Interviewer: The target is an RGS domain-containing protein from Wallemia ichthyophaga.

Target sequence: MSTPTTEQIGTMRGTLGVIMGDGKGRRKFCFYLREQERSMENLEFVMWFEDHYHRSSHILPHEASSSLRKYFARKSAHELNLDANVKVNVVDTAHMLIKQHLPTPLCIFQPAYLTCCSLLEYSSIPAYKAHKKTHKKNQGCSRHLIRSIREVFSKKK

Starting minibinder: MVTRKEERELYRAQRKFLRLARRASKGGTLTPEQRAELRAAYSEFIRLDDAEWARRRRERRRRRR

Predicted complex (target, then binder):
């Protein structure tokens, strides 16, 4: 009961859960994360963590190594944007266990998971909503005019 | 359903393991004594964590009936 993961899952079922539960909403949010914010890795990591959390309390050395290369290695395409403290603590501890041929307890990744959850709920989602307002407004002004002109030309036949 | 005693024991085991793991990661090569201490702390933490996982699984099954 000392793990905040259950409460974090409940938080994700809030705003994030609503977005991710609707197929169209999910695709639009994922597109925004990939193309505009360039932060899809935060959501990918949260999903990876929760998937493992429901299956096992620890991760085999090969899987832990793969996760470190994907999310924590410098210059990785999926490198998480975390405080240096959080990264160093996760990487150093997981690497030490991998070198000892020991499974990595999932809790080693929990600080990074909680940070990614916070970024999604309190930064990415508000920015996504603001981005939608800006583009909807701009589309309304410019694209409505262009669409209207095309429709007039089409109907003149 | 989980007693405070069992939760405290798990929390202490986790803290001890994490402390020894951090020390080991900063110190480079472990002495045989340090390696044994770390493996003992790891084994105890994993044992308690697996027991807590099993308890959560049983609790979820009861809620579904």
């Amino acid at each position: 009961m000392s793990t905040p993961t259950t409460e974090q899952i409940g938080t994700m079922r809030g705003t994030l859960g609503v977005i991710m539960g609707d197929g169209k909403g999910r695709r639009k949010f994922c597109f925004y994360l990939r193309e505009q914010e360039r932060s899809m890795e935060n959501l990918e990591f949260v999903m990876w963590f929760e998937d493992h959390y429901h299956r096992s309390s620890h991760i085999l050395p090969h899987e832990a190594s793969s996760s470190l290369r994907k999310y924590f290695a410098r210059k990785s395409a999926h490198e998480l944007n975390l405080d240096a403290n959080v990264k160093v603590n996760v990487v150093d501890t997981a690497h030490m266990l991998i070198k000892q041929h020991l499974p990595t307890p999932l809790c080693i990744f929990q600080p990074a998971y909680l940070t990614c959850c916070s970024l999604l709920e309190y930064s990415s989602i508000p920015a996504y909503k603001a981005h939608k307002k800006t583009h909807k407004k701009n589309q309304g002004c410019s694209r409505h005019l262009i669409r209207s002109i095309r429709e007039v030309f089409s109907k003149k036949k | 359903m989980v007693t405070r005693k069992e939760e405290r024991e798990l929390y202490r085991a986790q803290r001890k393991f994490l402390r020894l793991a951090r020390r080991a990661s900063k110190g480079g090569t472990l002495t045989p004594e340090q390696r044994a201490e770390l493996r003992a702390a790891y084994s105890e933490f994993i044992r308690l964590d697996d027991a807590e996982w099993a308890r959560r699984r049983r609790e979820r099954r009861r809620r579904r009936r």

Designer: Every structure and binding effect described here is computed rather than measured.

Interviewer: Does the A24F+F45E mutant hold onto the target as well as the starting design?

Designer: Yes, about as well, by prediction. The binder's first helix gains an aromatic ring and its second trades one for an acid. Neither design has a reliable pose to interpret, and the start remains the running best.

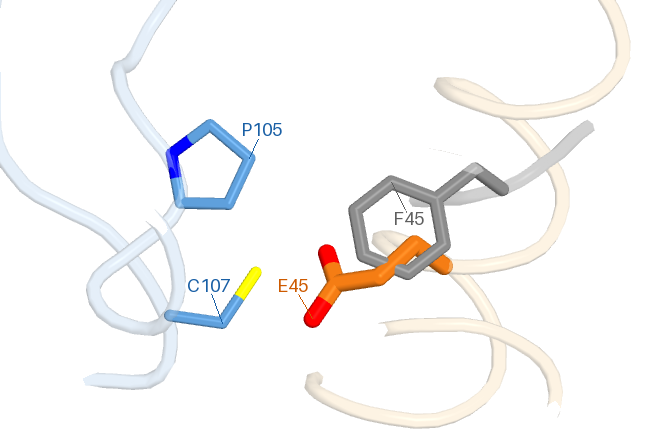
Binder substitution F45E near target P105 and C107, with old side chains gray, new ones orange and target residues blue. In every panel, a dashed line is a polar contact in that particular model; only those that persist from model to model count as bonds in the text.

Interviewer: Is S25D+Y42F+F45L a tighter or a looser binder?

Designer: Looser, as modelled. The first helix gains an acid, while the second loses a hydroxyl and a ring. Placement is still uncertain, so contacts cannot explain the drop.

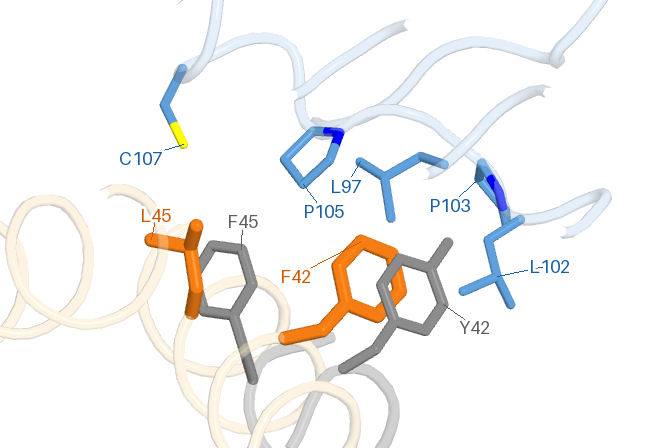
Binder Y42F and F45L near target L97, L102, P103, P105 and C107.

Interviewer: Does F17K+R39G lose or gain affinity?

Designer: It loses predicted affinity. A first-helix ring becomes a charge, and glycine may loosen the second helix, but without a dependable pose either cause is speculative.

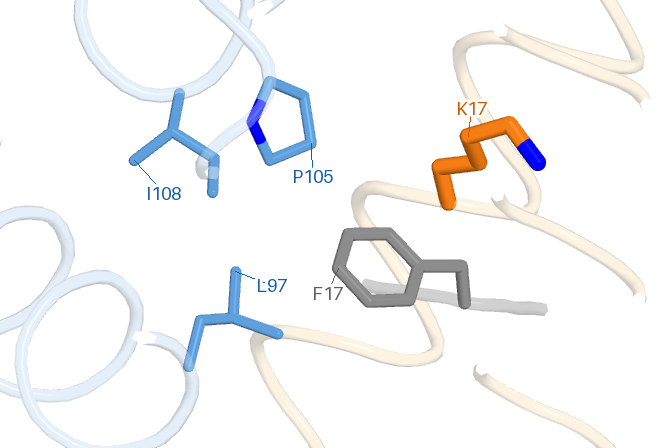
Binder F17K near target L97, P105 and I108.

Interviewer: True or false: I46M weakens binding.

Designer: False, predicted binding strengthens, making this the running best. The binder now settles into a defined position, with M46 on its second helix against target loop residues H58 and P105. Flexible, unbranched methionine plausibly fits between those rings better than isoleucine, which branches close to the backbone.

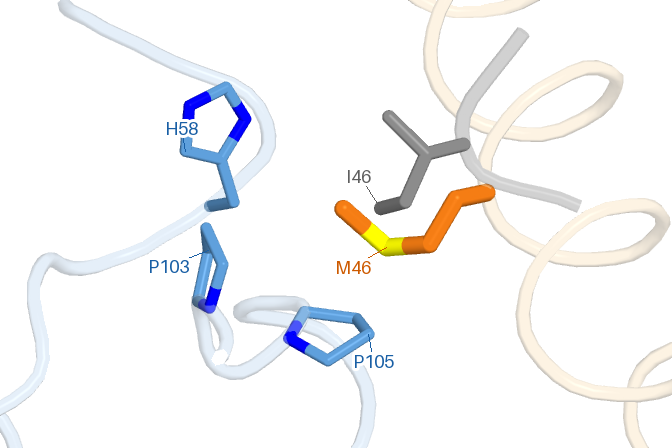
Binder I46M with target H58, P103 and P105.

Interviewer: How does R22N+R39N+Y42F compare with the running best?

Designer: It is predicted to do far worse, and the pose becomes uncertain. In the running best, binder R22 only grazes target N89, but R39 lies against target L102. Binder Y42 nestles against target L97, L102 and P105 and hydrogen-bonds to the P103 backbone. Phenylalanine lacks the hydroxyl for such a bond, and asparagine lacks arginine's reach, though I cannot apportion the blame.

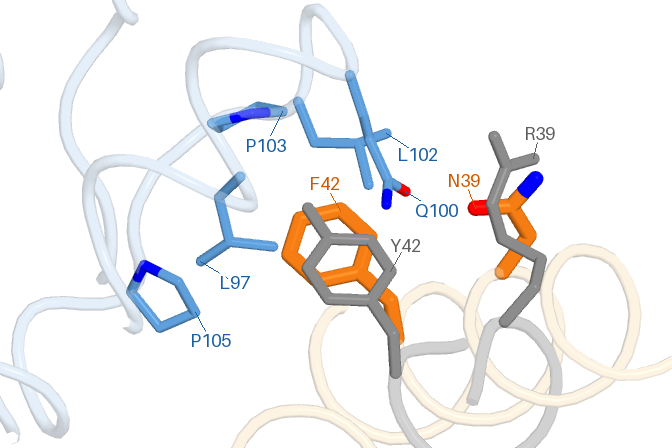
Binder Y42F and R39N with target L97, Q100, L102, P103 and P105.

Interviewer: Is E7R a gain or a loss?

Designer: Seemingly neither, in the prediction. Binder E7, early in the first helix, has no lasting target contact. The longer arginine reaches target T5, apparently to little benefit, and is not kept.

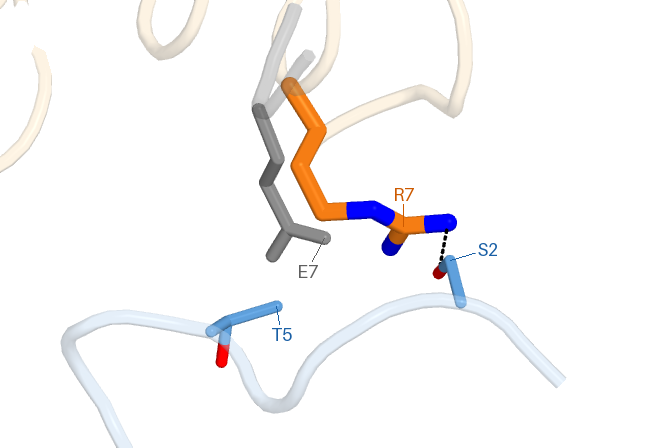
Binder E7R with target S2 and T5.

Interviewer: Does M46F hold on as well as the running best?

Designer: No, it is predicted to hold less well. The binder methionine's fit against target H58 and P105 gives way to an uncertain pose. With both isoleucine and phenylalanine behind methionine, I infer that shape and flexibility matter here beyond hydrophobicity.

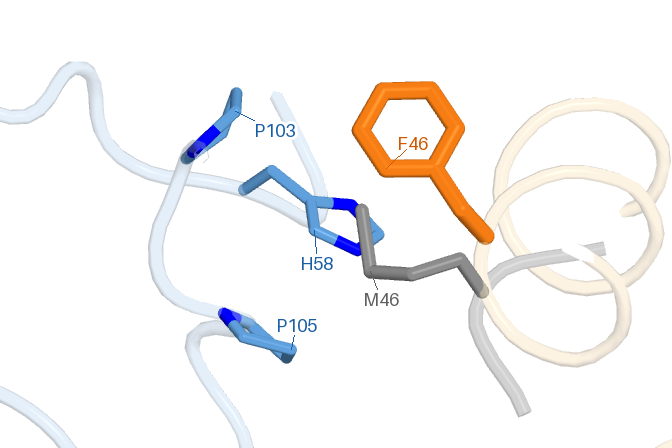
Binder M46F with target H58, P103 and P105.

Interviewer: Is V2I tighter or looser?

Designer: Neither; predicted affinity is about level, so valine stays. Both side chains, in the loop at the binder's beginning, lack steady target contact. Elsewhere, binder D50 gains a hydrogen bond to target H58 and binder R56 meets target T6, without evident benefit.

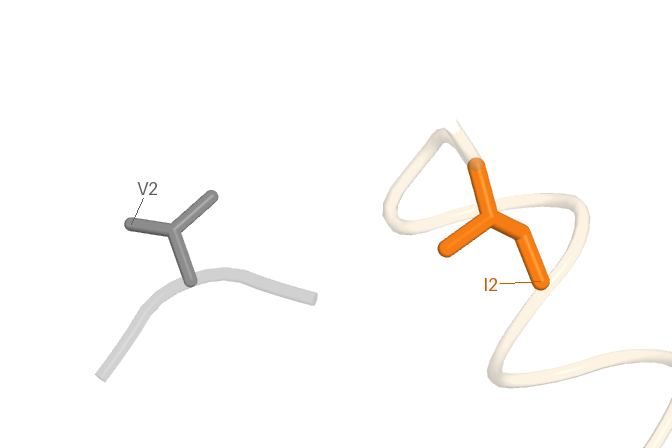
Binder V2I, with the old binder laid onto the new pose and no target residue close enough to draw.

Interviewer: Does Q14R+F17Q+R39K lose or gain affinity?

Designer: It suffers a large predicted loss and has no reliable pose. Beforehand, binder Q14 brushes target C107, F17 rests on target M96 and L97, and R39 on target L102. Putting polar glutamine against that greasy helix surface is a plausible cause, but the other substitutions may contribute.

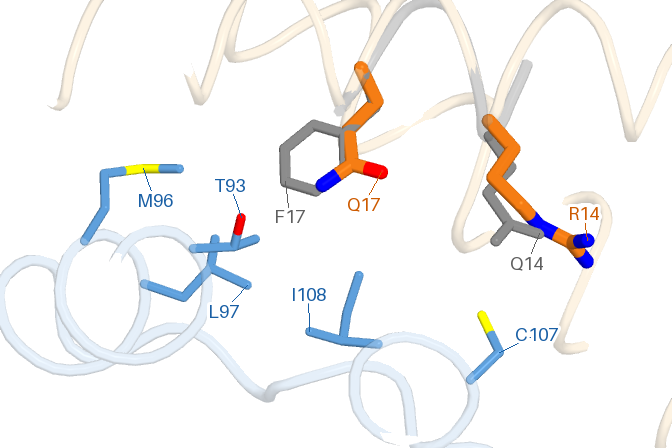
Binder F17Q and Q14R, laid onto the earlier pose, with target T93, M96, L97, C107 and I108.

Interviewer: True or false: F17V+D50E+R56Q weakens binding.

Designer: True, by prediction, and the placement again becomes unclear. Valine offers less surface than binder F17 for covering target M96 and L97. The other substitutions alter second-helix hydrogen bonders: binder D50 pairs with target S57, and binder R56 with target Y53. Any of these changes could matter.

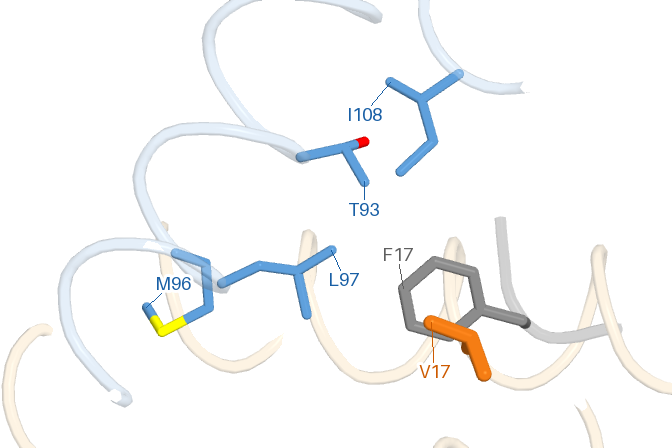
Binder F17V with target T93, M96, L97 and I108.

Interviewer: How does A24Y compare?

Designer: It is predicted to do better and becomes the running best. Binder A24 makes no steady contact, and tyrosine only skims target M96. However, binder F17 now meets target I108, and binder S25 meets target M96, so the benefit may come from how the first helix sits overall.

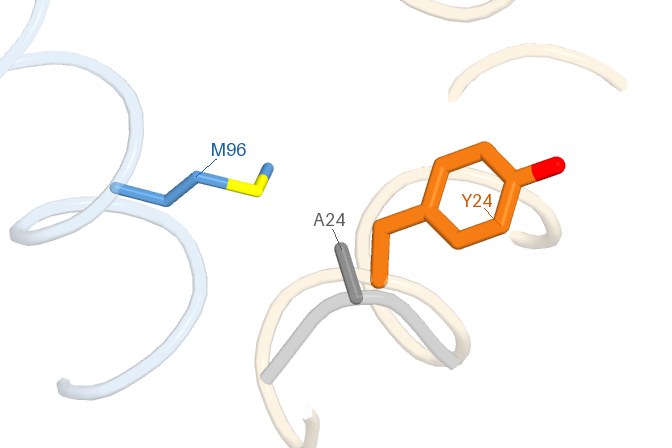
Binder A24Y with target M96.

Interviewer: Is Y11Q+A21V a gain or a loss?

Designer: A large predicted gain, and both are carried forward. On the binder's first helix, A21 only brushes target T93 and M96, whereas valine sits firmly against T93, perhaps filling a small gap. Binder Y11 has no steady contact, and glutamine just grazes target S2 and P4.

Other contacts shift too. Binder F17 trades target I108 for T93, binder W53 gains a hydrogen bond to the target Y53 backbone, and binder Q14 and S25 slip off target C107 and M96, respectively. Valine is the easier explanation, but neither substitution appears alone.

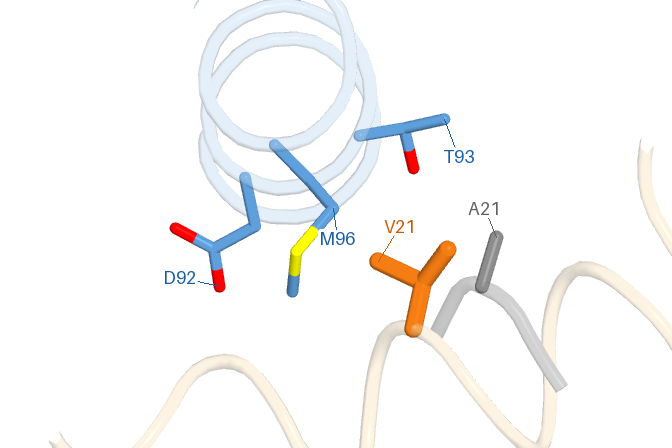
Binder A21V with target D92, T93 and M96.

Interviewer: Does Q14M+W53S+R56E hold on as well?

Designer: No, its predicted hold is far weaker. Binder W53 spreads across target Y53, R55, S56 and S57, hydrogen-bonding to the backbone of Y53 and S56; serine merely brushes S57. That lost coverage is my main suspect.

Binder position 14 exchanges a hydrogen bond to target T3 for packing against M1. Binder E56 keeps arginine's contacts with target T6 and, like binder R60, adds a hydrogen bond to target Y53, evidently without compensating.

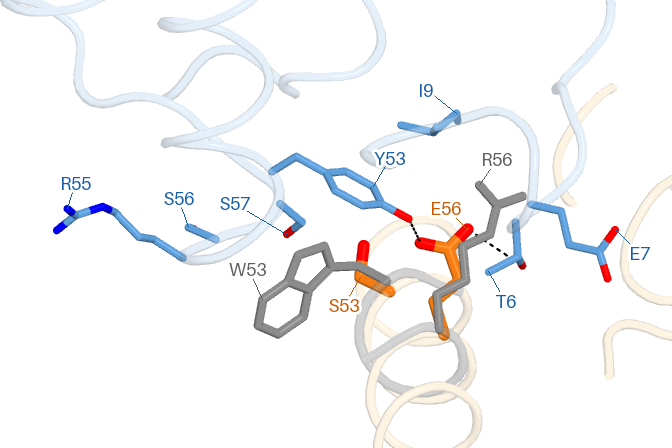
Binder W53S and R56E with target T6, E7, I9, Y53, R55, S56 and S57.

Interviewer: Is V21Y tighter or looser?

Designer: Far looser, as modelled. Binder V21 fits against target T93, while the tyrosine mutant has no dependable pose. The space probably accommodates a compact side chain but not a large ring.

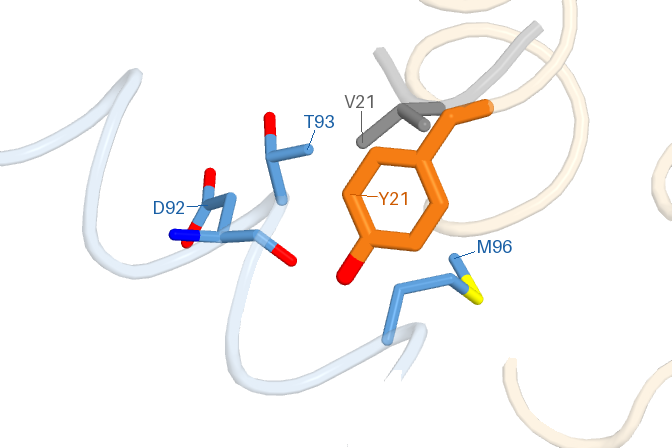
Binder V21Y, laid onto the earlier pose, with target D92, T93 and M96.

Interviewer: Does W53T lose or gain affinity?

Designer: It loses a great deal of predicted affinity. Threonine retains only the packing on target S57, giving up the wider coverage and both backbone hydrogen bonds. New contacts from binder Y42 to target P105 and binder R56 to target Y53 do not rescue it. This lone substitution shows the tryptophan matters in the model, probably because its broad ring spans the end of a target helix and the following loop.

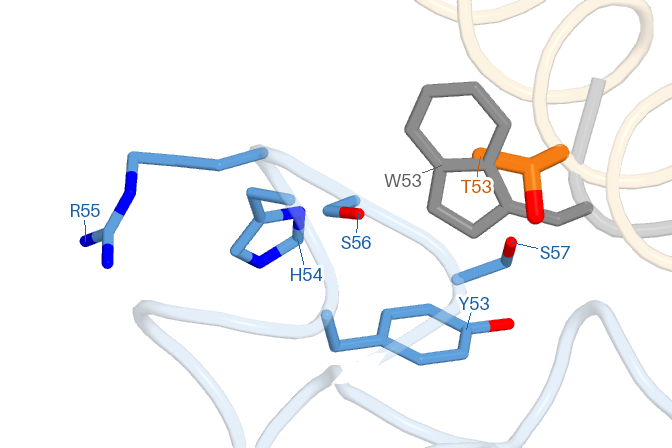
Binder W53T with target Y53, H54, R55, S56 and S57.

Interviewer: True or false: D49N+D50V+R56E weakens binding.

Designer: False, predicted binding strengthens, and all three second-helix substitutions join the running best. Binder D49 only skims target S57, P105 and C107, whereas asparagine hydrogen-bonds to S57. Binder D50 gives up its own bond to S57, with valine lightly touching S57 and H58. At binder position 56, glutamate bonds to target Y53 in place of arginine's contacts with T6.

Removing two charges beside the target loop may make it easier to bury, but no substitution earns individual credit. R56E also appears in the much poorer mutant containing W53S, so it guarantees nothing.

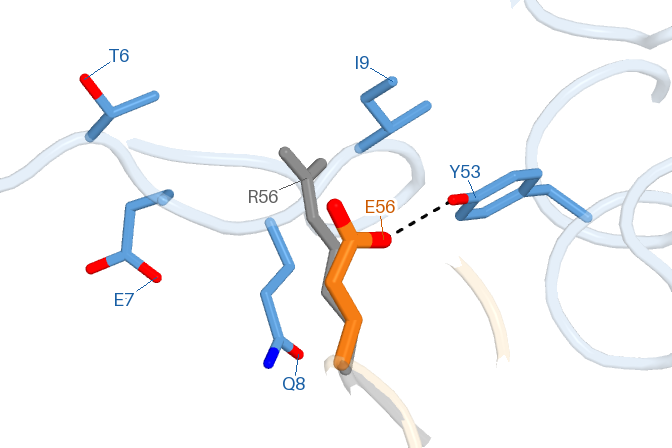
Binder R56E with target T6, E7, Q8, I9 and Y53.

Interviewer: How does L18Y compare?

Designer: It is predicted to roughly match the running best, so leucine stays. Binder L18 rests on target T93. Tyrosine keeps that contact and reaches target I108, but binder F45 loses I108, suggesting that one contact simply replaces another.

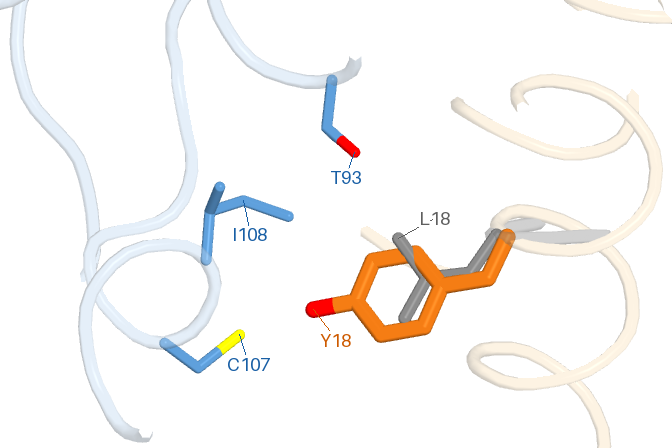
Binder L18Y with target T93, C107 and I108.

Interviewer: Which design is best overall?

Designer: The one carrying Y11Q+A21V+A24Y+I46M+D49N+D50V+R56E. It is predicted to bind far better than the start, with a well-defined modelled interface.

Final sequence: MVTRKEERELQRAQRKFLRLVRRYSKGGTLTPEQRAELRAAYSEFMRLNVAEWARERRERRRRRR

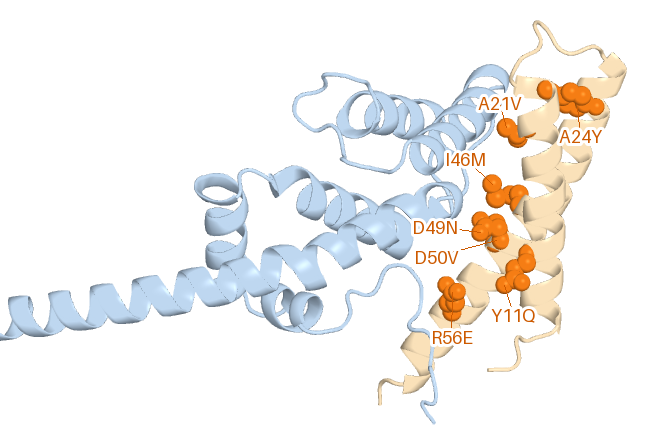
The final complex, with the target pale blue, the binder pale orange and side chains that differ from the start as orange spheres.

Interviewer: What does this target want from a binder?

Designer: The predictions favor nonpolar cover for target T93, M96 and L97, supplied by binder F17, L18, V21 and L38. Position 21 suits a compact side chain, while 18 tolerates tyrosine.

Around the target loop from L102 to P105, they favor flexible methionine at binder 46, which also reaches target H58. Binder Y42 combines packing with a hydrogen bond to the target P103 backbone, and binder F45 covers target P105, C107 and I108. Binder R35 and R39 hydrogen-bond to target Q100, with R39 also resting on L102.

Along target Y53 to S57, they favor a broad tryptophan at binder 53, flanked by hydrogen bonders: binder N49 to target S57, binder E56 to target Y53, and binder R57 to the target H54 backbone.

The predictions argue against tyrosine at binder 21, isoleucine or phenylalanine at 46, and small polar residues at 53. Replacing binder F17, R39 or Y42 also looks risky, though those changes appear only in combinations.